The target is a DUF218 domain-containing protein from the Parcubacteria group, possibly a single domain of the full protein.

Target sequence: MTLAERIARIYAGKWSTASEKFPLPYHTLEGHNVSVMLDVIMKVTHGATRNRLANGSVATMKCVANLQESYPNAKLFFSTYSRNPEGANEKNWVEKMLPSATHVGSIPTTSAEAKALRAFYDEIDWYPWTMLIVTDEFNSRRTRDIYRLYFPETNIFILAIPIAKTHDPESPILNFRNMNRAILWETLIPLIPFWVLTHSGDLGKRILEWLSYRVAQASAS

Starting binder, a nanobody (VHH): QVQLQESGGGLVQAGGSLRLSCKASGITSSIAHTTWYRQAPGKERELVALIRSSGSTRTVDSVKGRFTISRDNVQNTVYLEMNNLKPEDTAVYYCNAGVKIYSDDYWGQGTQVTVSS

This is the structural model for those sequences.
């Protein structure tokens, strides 16, 4: 196990990977295997290259496809990355593999992703009780916290793919091209007291949105 | 910081009733939702019922019509009223509190429910 993998597991907390245990129950934040009735499965983008899905997007897509067999009544959503290279067709590539999935938007940040999904729920006047977010180990704790900010009444569950499956030298997302950079970015977020920002209501949401946008811009360059 | 204490478990005959309690203490205003889970021997922990801070509730299909979740805001206690109990309801029942910000959920230590046939 590499240093990056060891650190990712500390940041991920106690939830399981999806790759080995389908259609088995998945872990909560406490590391317990849990069986739930799911209203929504949300696939988080890991971007695309000019000619293929990035490794993280392939891994999360495969995970969601297997989950759909166990949870056929769950609504399936996915995002795409707004800073993919010219020529990338991430939306169509995901839709070809997951034809029942609804695209929620082309987004630069996790906060923009959650906001786009919330806007979709508001438009259809329907809100889930339970939502499973399929992402990677490094993003998992931050993703849970951001989604809780936008969906405070929804039980948020995380299913995290192993960070080793997200590494991609051609990734449009700099953190996945270089695992040492991924470590750097995820440690910087704790230096900003997320507790304070997420307790500040609408002001905290706006600050977090701004910070997430700035981080995504830096990661893309 | 939230502490959760379950109580009300025990041995009961099939068709009987029990009411479980989950008393919360500490910074209870941070709780966004409370969930009852159960875990039978050799099985995975499963979600049974949820209550939101708004008071809205939901139960899973396997216990629908038999179990009711409710909350007493004065006593900071969430209840699981279990009626028409069956042997398959035998499990350790756990309450879980989900909080509004970045923090892990809080769990009680569990209460045993045993339904004899």
């Amino acid at each position: 196990m590499t240093l990056a993998e060891r650190i990712a597991r500390i940041y991920a907390g106690k939830w399981s990977t999806a790759s080995e245990k389908f259609p088995l129950p998945y872990h909560t934040l406490e590391g317990h295997n849990v069986s739930v009735m799911l209203d929504v499965i949300m696939k988080v983008t890991h971007g695309a290259t000019r000619n293929r899905l990035a490794n993280g997007s392939v891994a999360t897509m495969k995970c969601v496809a297997n989950l759909q067999e166990s949870y056929p009544n769950a609504k399936l959503f996915f995002s795409t990355y707004s800073r993919n290279p010219e020529g990338a067709n991430e939306k169509n590539w995901v839709e070809k593999m997951l034809p029942s999935a609804t695209h929620v938007g082309s987004i630069p940040t996790t906060s923009a992703e959650a906001k786009a999904l919330r806007a979709f729920y508001d438009e259809i006047d329907w809100y889930p009780w339970t939502m499973l977010i399929v992402t990677d180990e490094f993003n998992s704790r931050r993703t849970r916290d951001i989604y809780r900010l936008y969906f405070p009444e929804t039980n948020i569950f995380i299913l995290a793919i192993p960070i080793a499956k997200t590494h991609d030298p051609e990734s449009p997302i700099l953190n996945f091209r270089n695992m040492n950079r991924a470590i750097l970015w995820e440690t910087l977020i704790p230096l900003i007291p997320f507790w304070v920002l997420t307790h500040s209501g609408d002001l905290g949401k706006r600050i977090l949105e701004w910070l997430s946008y700035r981080v995504a811009q830096a990661s893309a360059s | 910081q939230v502490q959760l204490q379950e109580s009300g478990g025990g041995l009961v005959q099939a068709g009987g009733s029990l009411r479980l309690s989950c008393k919360a203490s500490g910074i209870t205003s941070s709780i966004a939702h409370t969930t009852w889970y159960r875990q039978a021997p050799g099985k995975e922990r499963e979600l049974v019922a949820l209550i939101r801070s708004s008071g809205s509730t939901r139960t899973v299909d396997s216990v629908k019509g038999r179990f009711t979740i409710s909350r007493d805001n004065v006593q900071n206690t969430v209840y699981l009223e279990m009626n028409n109990l069956k042997p398959e309801d035998t499990a350790v029942y756990y309450c879980n509190a989900g909080v509004k910000i970045y923090s892990d959920d809080y769990w009680g230590q569990g209460t045993q429910v045993t339904v004899s046939s």

Residues are numbered sequentially along each chain, without an antibody numbering scheme. The site on the target spans the loop residues around His32 to Asp39, Tyr127 to Trp129 and Pro152 to Thr154, strand residues including Asn155 and Phe157, and a helix bearing Arg144, Asp145, Arg148 and Leu149. All structures here are predictions, and the binding outcomes are computed from their interfaces rather than measured.

The first candidate is L50G, in CDR2, where the binder's leucine rests against target Trp129 and Asn155. Predicted binding is weaker, and the starting sequence remains the working design. No reliable pose emerges, but removing the side chain plausibly leaves a hole beside the tryptophan ring.

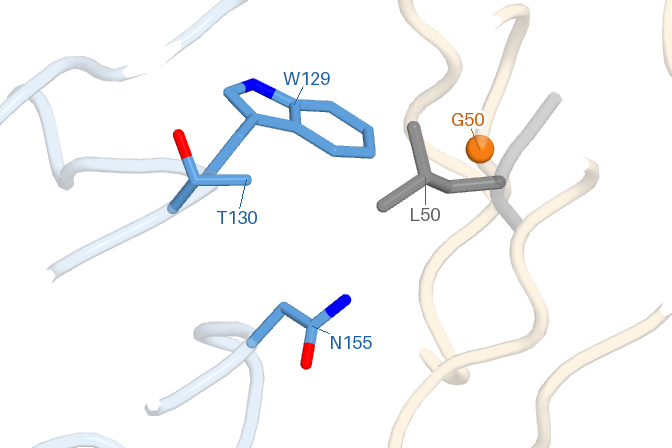
L50G near target Trp129, Thr130 and Asn155, with the old side chain gray, the new one orange and target residues blue. These views use one predicted model apiece and draw its polar contacts as dashes; the text follows the consensus of the predictions, so the two can differ.

S103G replaces a CDR3 serine whose backbone hydrogen-bonds to target Arg144 and Arg148. Predicted affinity is about the same, and the serine stays. Glycine makes both bonds too, which probably explains the tolerance: main-chain contacts can survive the loss of a side chain.

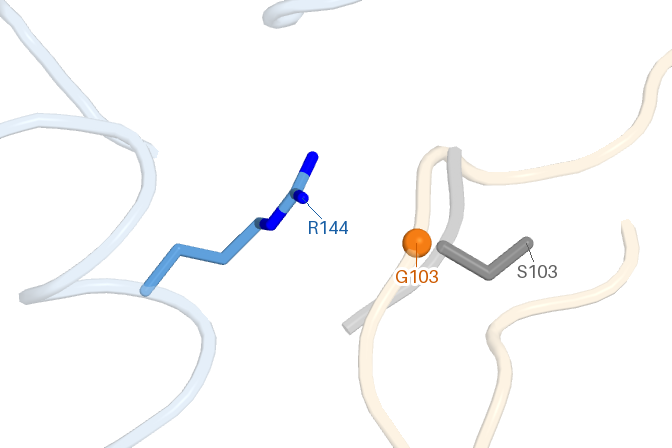
S103G beside target Arg144.

Also in CDR3, I101G removes an isoleucine that lies against target Thr198 and His199. The replacement is predicted to stabilize the complex and enters the working design. Glycine only grazes that region, but binder Ala32 and His33 now meet target Pro152 and Glu153, respectively, and binder Tyr102 trades target Asp145 for His199. The salt bridge from binder Asp104 to target Arg141 is lost. Less bulk or a freer backbone may let the loops settle more favorably.

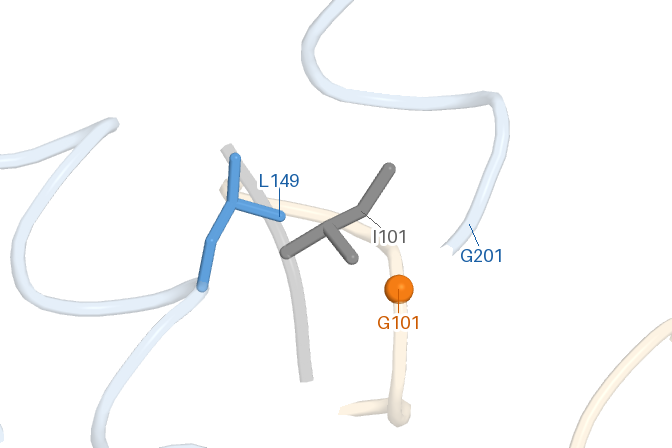
I101G with target Leu149 and Gly201.

D105E lengthens a CDR3 aspartate that touches target Arg148 and forms a salt bridge with it. Predicted affinity is higher, so the replacement is carried forward. Glutamate keeps both interactions, and binder His33 gains a hydrogen bond to target Asn155. The extra methylene may allow the same charge pairing with less strain.

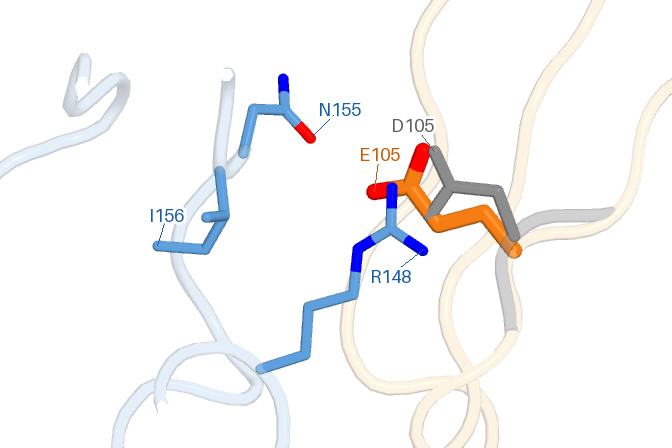
D105E with target Arg148, Asn155 and Ile156.

G101E puts a side chain back on the binder's glycine, which now just brushes target Leu149. The predicted effect is negative, and glycine is retained. Glutamate makes only glancing contact with target Leu149, Thr198 and Gly201, while binder Arg52 loses a hydrogen bond to the backbone of target Tyr127. Since isoleucine also fares worse than glycine, the position seems to favor smallness or flexibility.

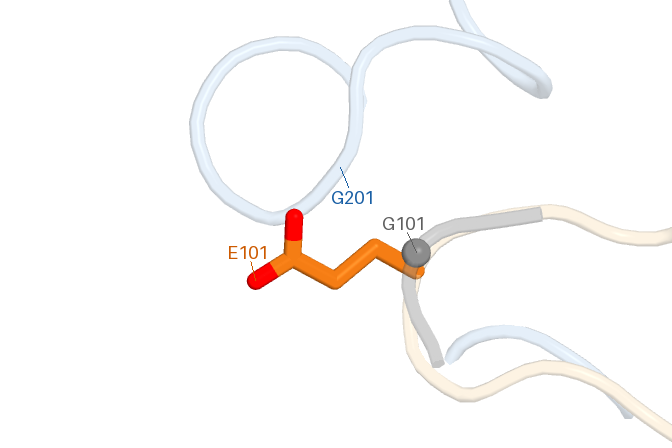
G101E beside target Gly201.

The next candidate pairs L50I with K100Y. The CDR2 leucine sits against target Trp129, and the CDR3 lysine scarcely reaches target Pro152 and Glu153. Predicted binding is stronger, and both replacements join the working design. Isoleucine keeps the tryptophan contact, while tyrosine lies against Pro152 and Glu153 and hydrogen-bonds to the latter. In the framework, binder Arg45 gains contacts with target His32 and Asn33, though binder His33, Arg52 and Ser53 each lose a hydrogen bond. An aromatic ring suits a proline surface, making tyrosine a plausible contributor, but the two replacements are not separated.

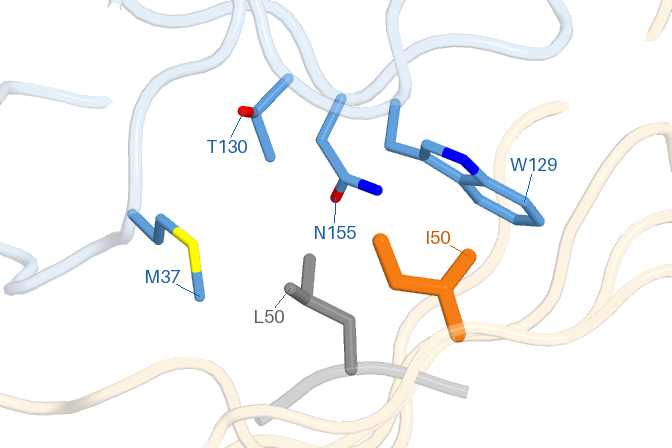
L50I among target Met37, Trp129, Thr130 and Asn155.

T35S and I50N come together, changing a CDR1 threonine that hydrogen-bonds to target Asn155 and the isoleucine against target Trp129. The pair is predicted to destabilize the complex and is dropped. Serine preserves its bond, and the new asparagine both touches Trp129 and adds a bond to Asn155. That extra bond may not repay the loss of nonpolar surface beside the ring, although the missing threonine methyl could also matter.

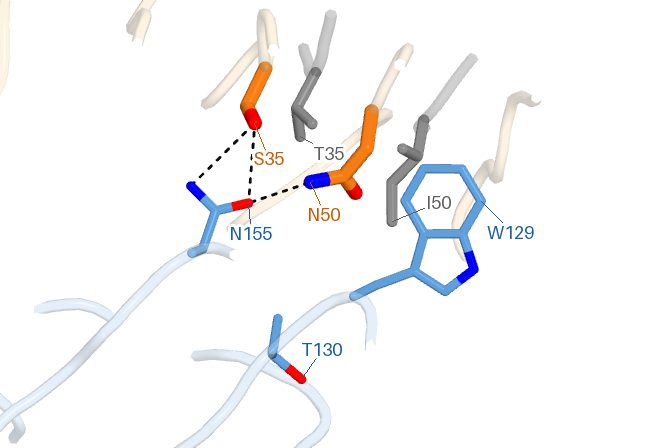
I50N and T35S with target Trp129, Thr130 and Asn155.

T57P alters a CDR2 threonine in marginal contact with target Trp129. Predicted affinity is much lower, and the working design is unchanged. Proline is equally peripheral, but binder Arg52 loses its bond to the backbone of target Glu153, and binder Arg45 its bond to target Asn33. Other hydrogen bonds appear, so the contacts do not explain a drop this large. Proline, with its restricted backbone and no amide hydrogen, may distort CDR2.

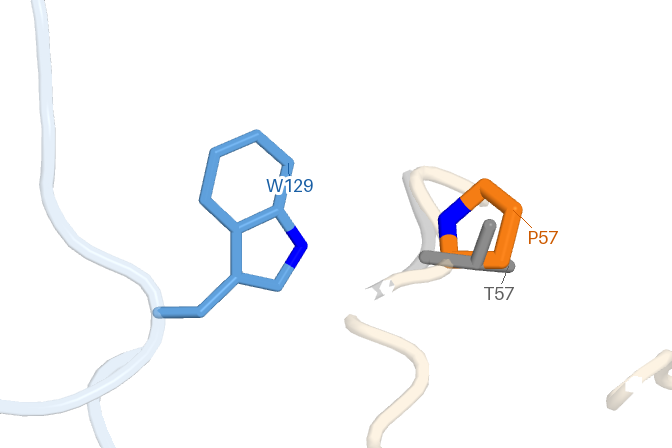
T57P beside target Trp129.

R52V is combined with T57K, both in CDR2. The arginine lies against target Trp129 and Glu153 and hydrogen-bonds to the backbones of Pro128 and Glu153, while the threonine only skims Trp129. The predicted effect is strongly negative, and neither replacement is kept. The candidate cannot be placed with confidence. Valine lacks the reach and hydrogen-bond donors to bridge two target loops, a likely cause, though the lysine may contribute.

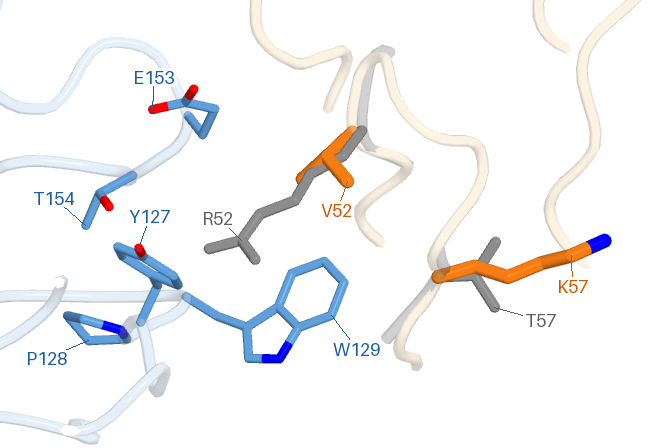
R52V and T57K with target Tyr127, Pro128, Trp129, Glu153 and Thr154.

V99T swaps a CDR3 valine, lightly touching target Pro152, for a polar residue of similar shape. Predicted binding weakens, so valine stays. Threonine finds no consistent partner, and the binder shifts: its Leu47, Ile50 and Arg58 move against target Met37, while its Ala32 leaves target Pro152 and its Tyr37 loses a hydrogen bond to target Asn155. Valine may support the loop's shape more than it engages the target.

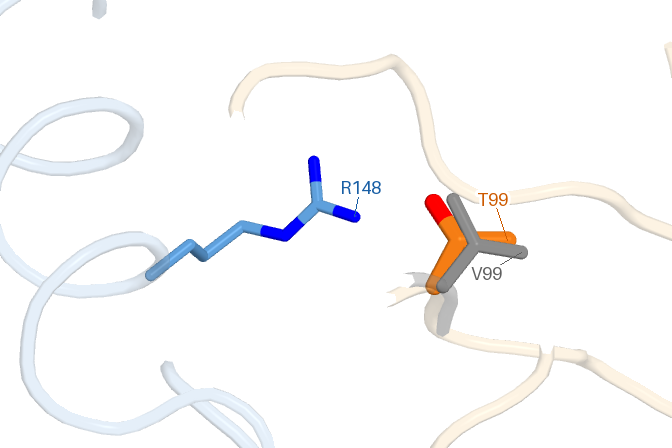
V99T near target Arg148.

Another candidate joins R52Y and V99I, replacing the binder arginine that links target Pro128, Trp129 and Glu153 and the valine at the edge of target Pro152. It is predicted to destabilize the complex greatly and is set aside. No dependable pose results. Tyrosine offers bulk but probably cannot reproduce arginine's several hydrogen bonds; the isoleucine's share is unknown.

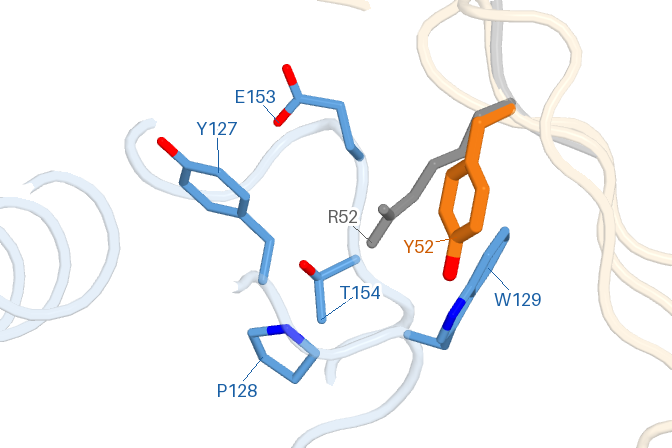
R52Y with target Tyr127, Pro128, Trp129, Glu153 and Thr154.

S56A takes the hydroxyl from a CDR2 serine resting on target Trp129. The predicted effect is neutral, and the working design keeps serine. Alanine holds the same contact, suggesting that the hydroxyl adds little. Elsewhere, binder Arg58 and Val60 meet target Met37, while binder Arg45 loses contacts with target His32, Asn33 and Ser35.

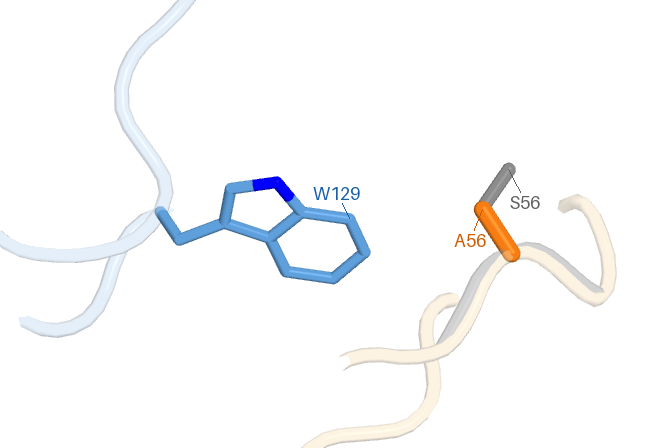
S56A beside target Trp129.

Y102H changes a CDR3 tyrosine that has only faint contact with target Leu149. Predicted affinity holds steady, and the replacement is not adopted. Histidine settles against target His199, but binder Asp104 comes close to the like-charged target Asp145, and binder Arg45 loses its bond to target Asn33. Small gains and losses may cancel.

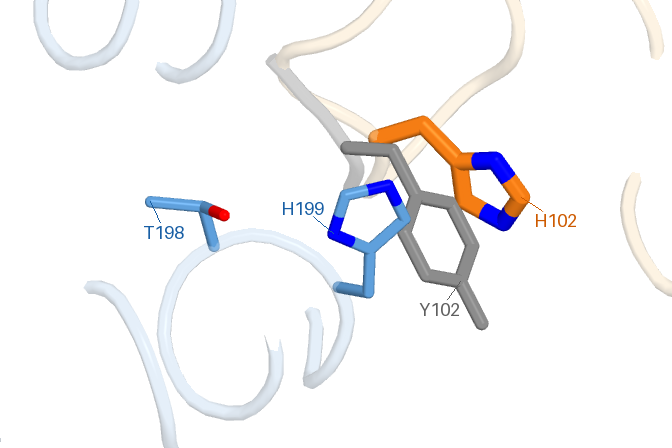
Y102H with target Thr198 and His199.

R58V replaces a CDR2 arginine that forms a salt bridge with target Asp39 and lies along target Trp129. Predicted binding is far weaker, so arginine remains. The model gives no trustworthy pose. A short, neutral valine cannot pair with the aspartate and would probably cover less of the tryptophan.

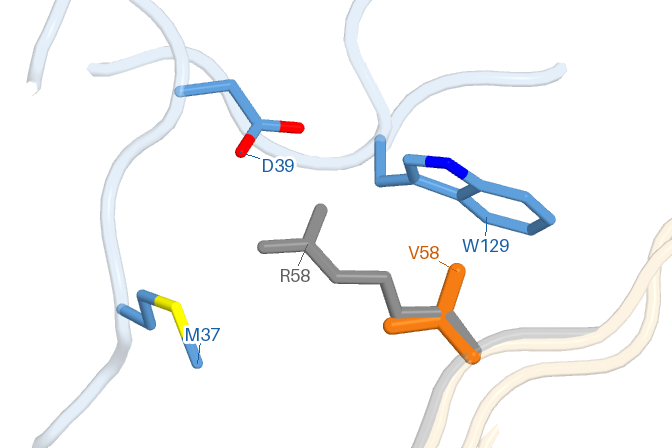
R58V with target Met37, Asp39 and Trp129.

H33R is tried with I50L. The CDR1 histidine touches target Glu153, and the isoleucine touches target Trp129. Predicted binding is essentially unchanged, and the working design stands. Arginine extends along target Glu153, Thr154 and Asn155 and hydrogen-bonds to the Thr154 backbone, while leucine keeps the tryptophan contact. Leucine and isoleucine may be nearly interchangeable here, unless the two replacements offset each other.

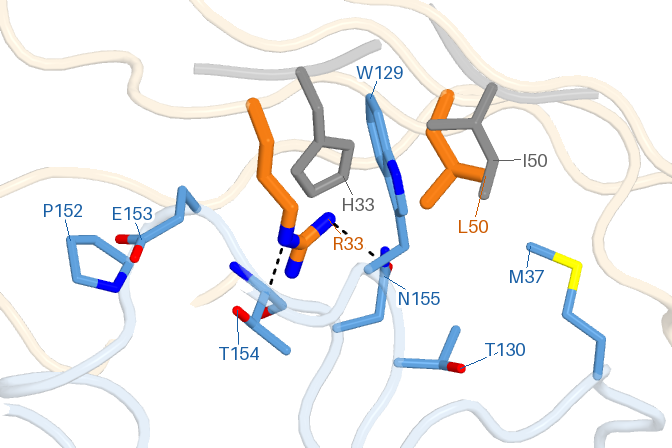
H33R and I50L with target Met37, Trp129 and Pro152 through Asn155.

R52P changes only the CDR2 arginine that touches target Trp129 and bonds to the backbones of target Pro128 and Glu153. Predicted affinity falls sharply, and the candidate is discarded. Its placement is uncertain. Proline may bend the loop, but like valine and tyrosine it also lacks the guanidinium group, a loss that could account for all three results.

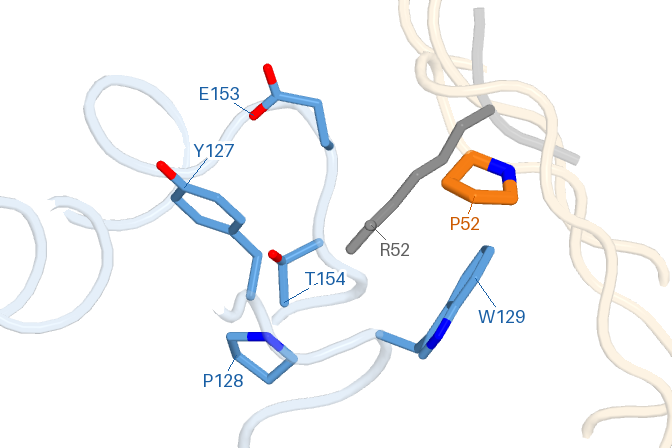
R52P with target Tyr127, Pro128, Trp129, Glu153 and Thr154.

D104E extends a CDR3 aspartate that is barely within reach of target Arg148. The predicted effect is negligible, and aspartate is retained. Glutamate stays just as peripheral, and binder Arg45 loses its bond to target Asn33. Added length seems to offer little where it produces no firm contact.

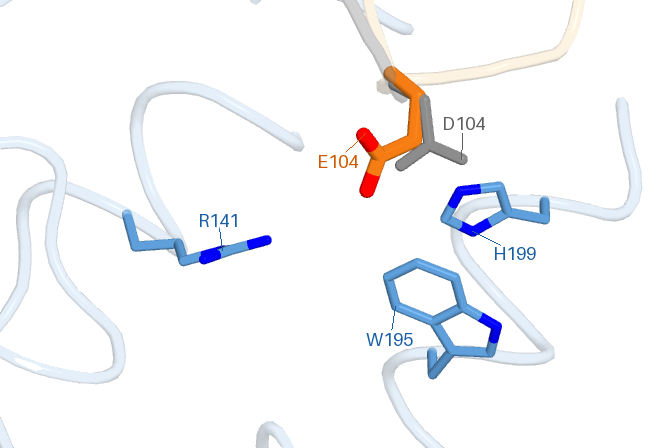
D104E with target Arg141, Trp195 and His199.

R58E reverses the charge of the binder arginine that pairs with target Asp39 and rests on Trp129. It is predicted to destabilize the complex severely and is not carried forward. The binder takes a different pose, with the glutamate against target Leu29. Repulsion from Asp39 is plausible, but neutral valine also fares much worse, so losing arginine's own interactions may be enough.

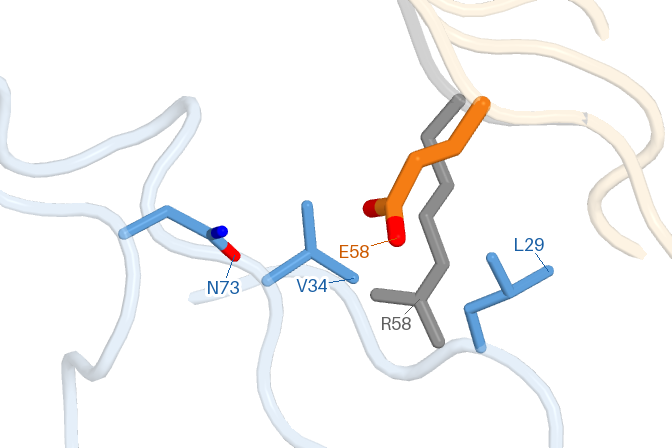
R58E with target Leu29, Val34 and Asn73.

The best design overall carries L50I, K100Y, I101G and D105E. Its predicted binding is much stronger than that of the starting nanobody, and its interface is modelled with confidence.

Final sequence: QVQLQESGGGLVQAGGSLRLSCKASGITSSIAHTTWYRQAPGKERELVAIIRSSGSTRTVDSVKGRFTISRDNVQNTVYLEMNNLKPEDTAVYYCNAGVYGYSDEYWGQGTQVTVSS

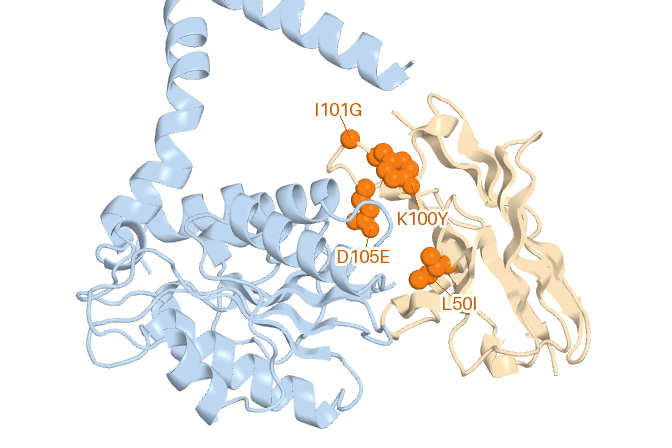
The whole final complex, with the target pale blue, the binder pale orange and the side chains that differ from the start as orange spheres.

For this target, the predictions favor a CDR2 that surrounds target Trp129. Binder Arg52 bonds to the backbones of target Pro128 and Glu153, binder Arg58 pairs with target Asp39, and a hydrophobic isoleucine or leucine at position 50 rests against the ring. Binder Thr35 and Tyr37 hydrogen-bond to target Asn155, and framework Arg45 and Leu47 make backbone bonds to the target loop around Ser35, though of these four only Thr35 is varied.

In the binder's CDR3, the predictions favor valine at 99, glycine at 101 and glutamate at 105 to pair with target Arg148. Tyrosine at 100 fits target Pro152 and Glu153, although it is only introduced alongside L50I. Binder positions 56, 102, 103 and 104 tolerate the modest replacements tried, as does 33 in combination with I50L. The predictions argue against replacing Arg52 or Arg58, emptying position 50, placing proline at 57 or threonine at 99, and restoring a large side chain at 101. A polar residue at 50 is also suspect, even when it adds a hydrogen bond.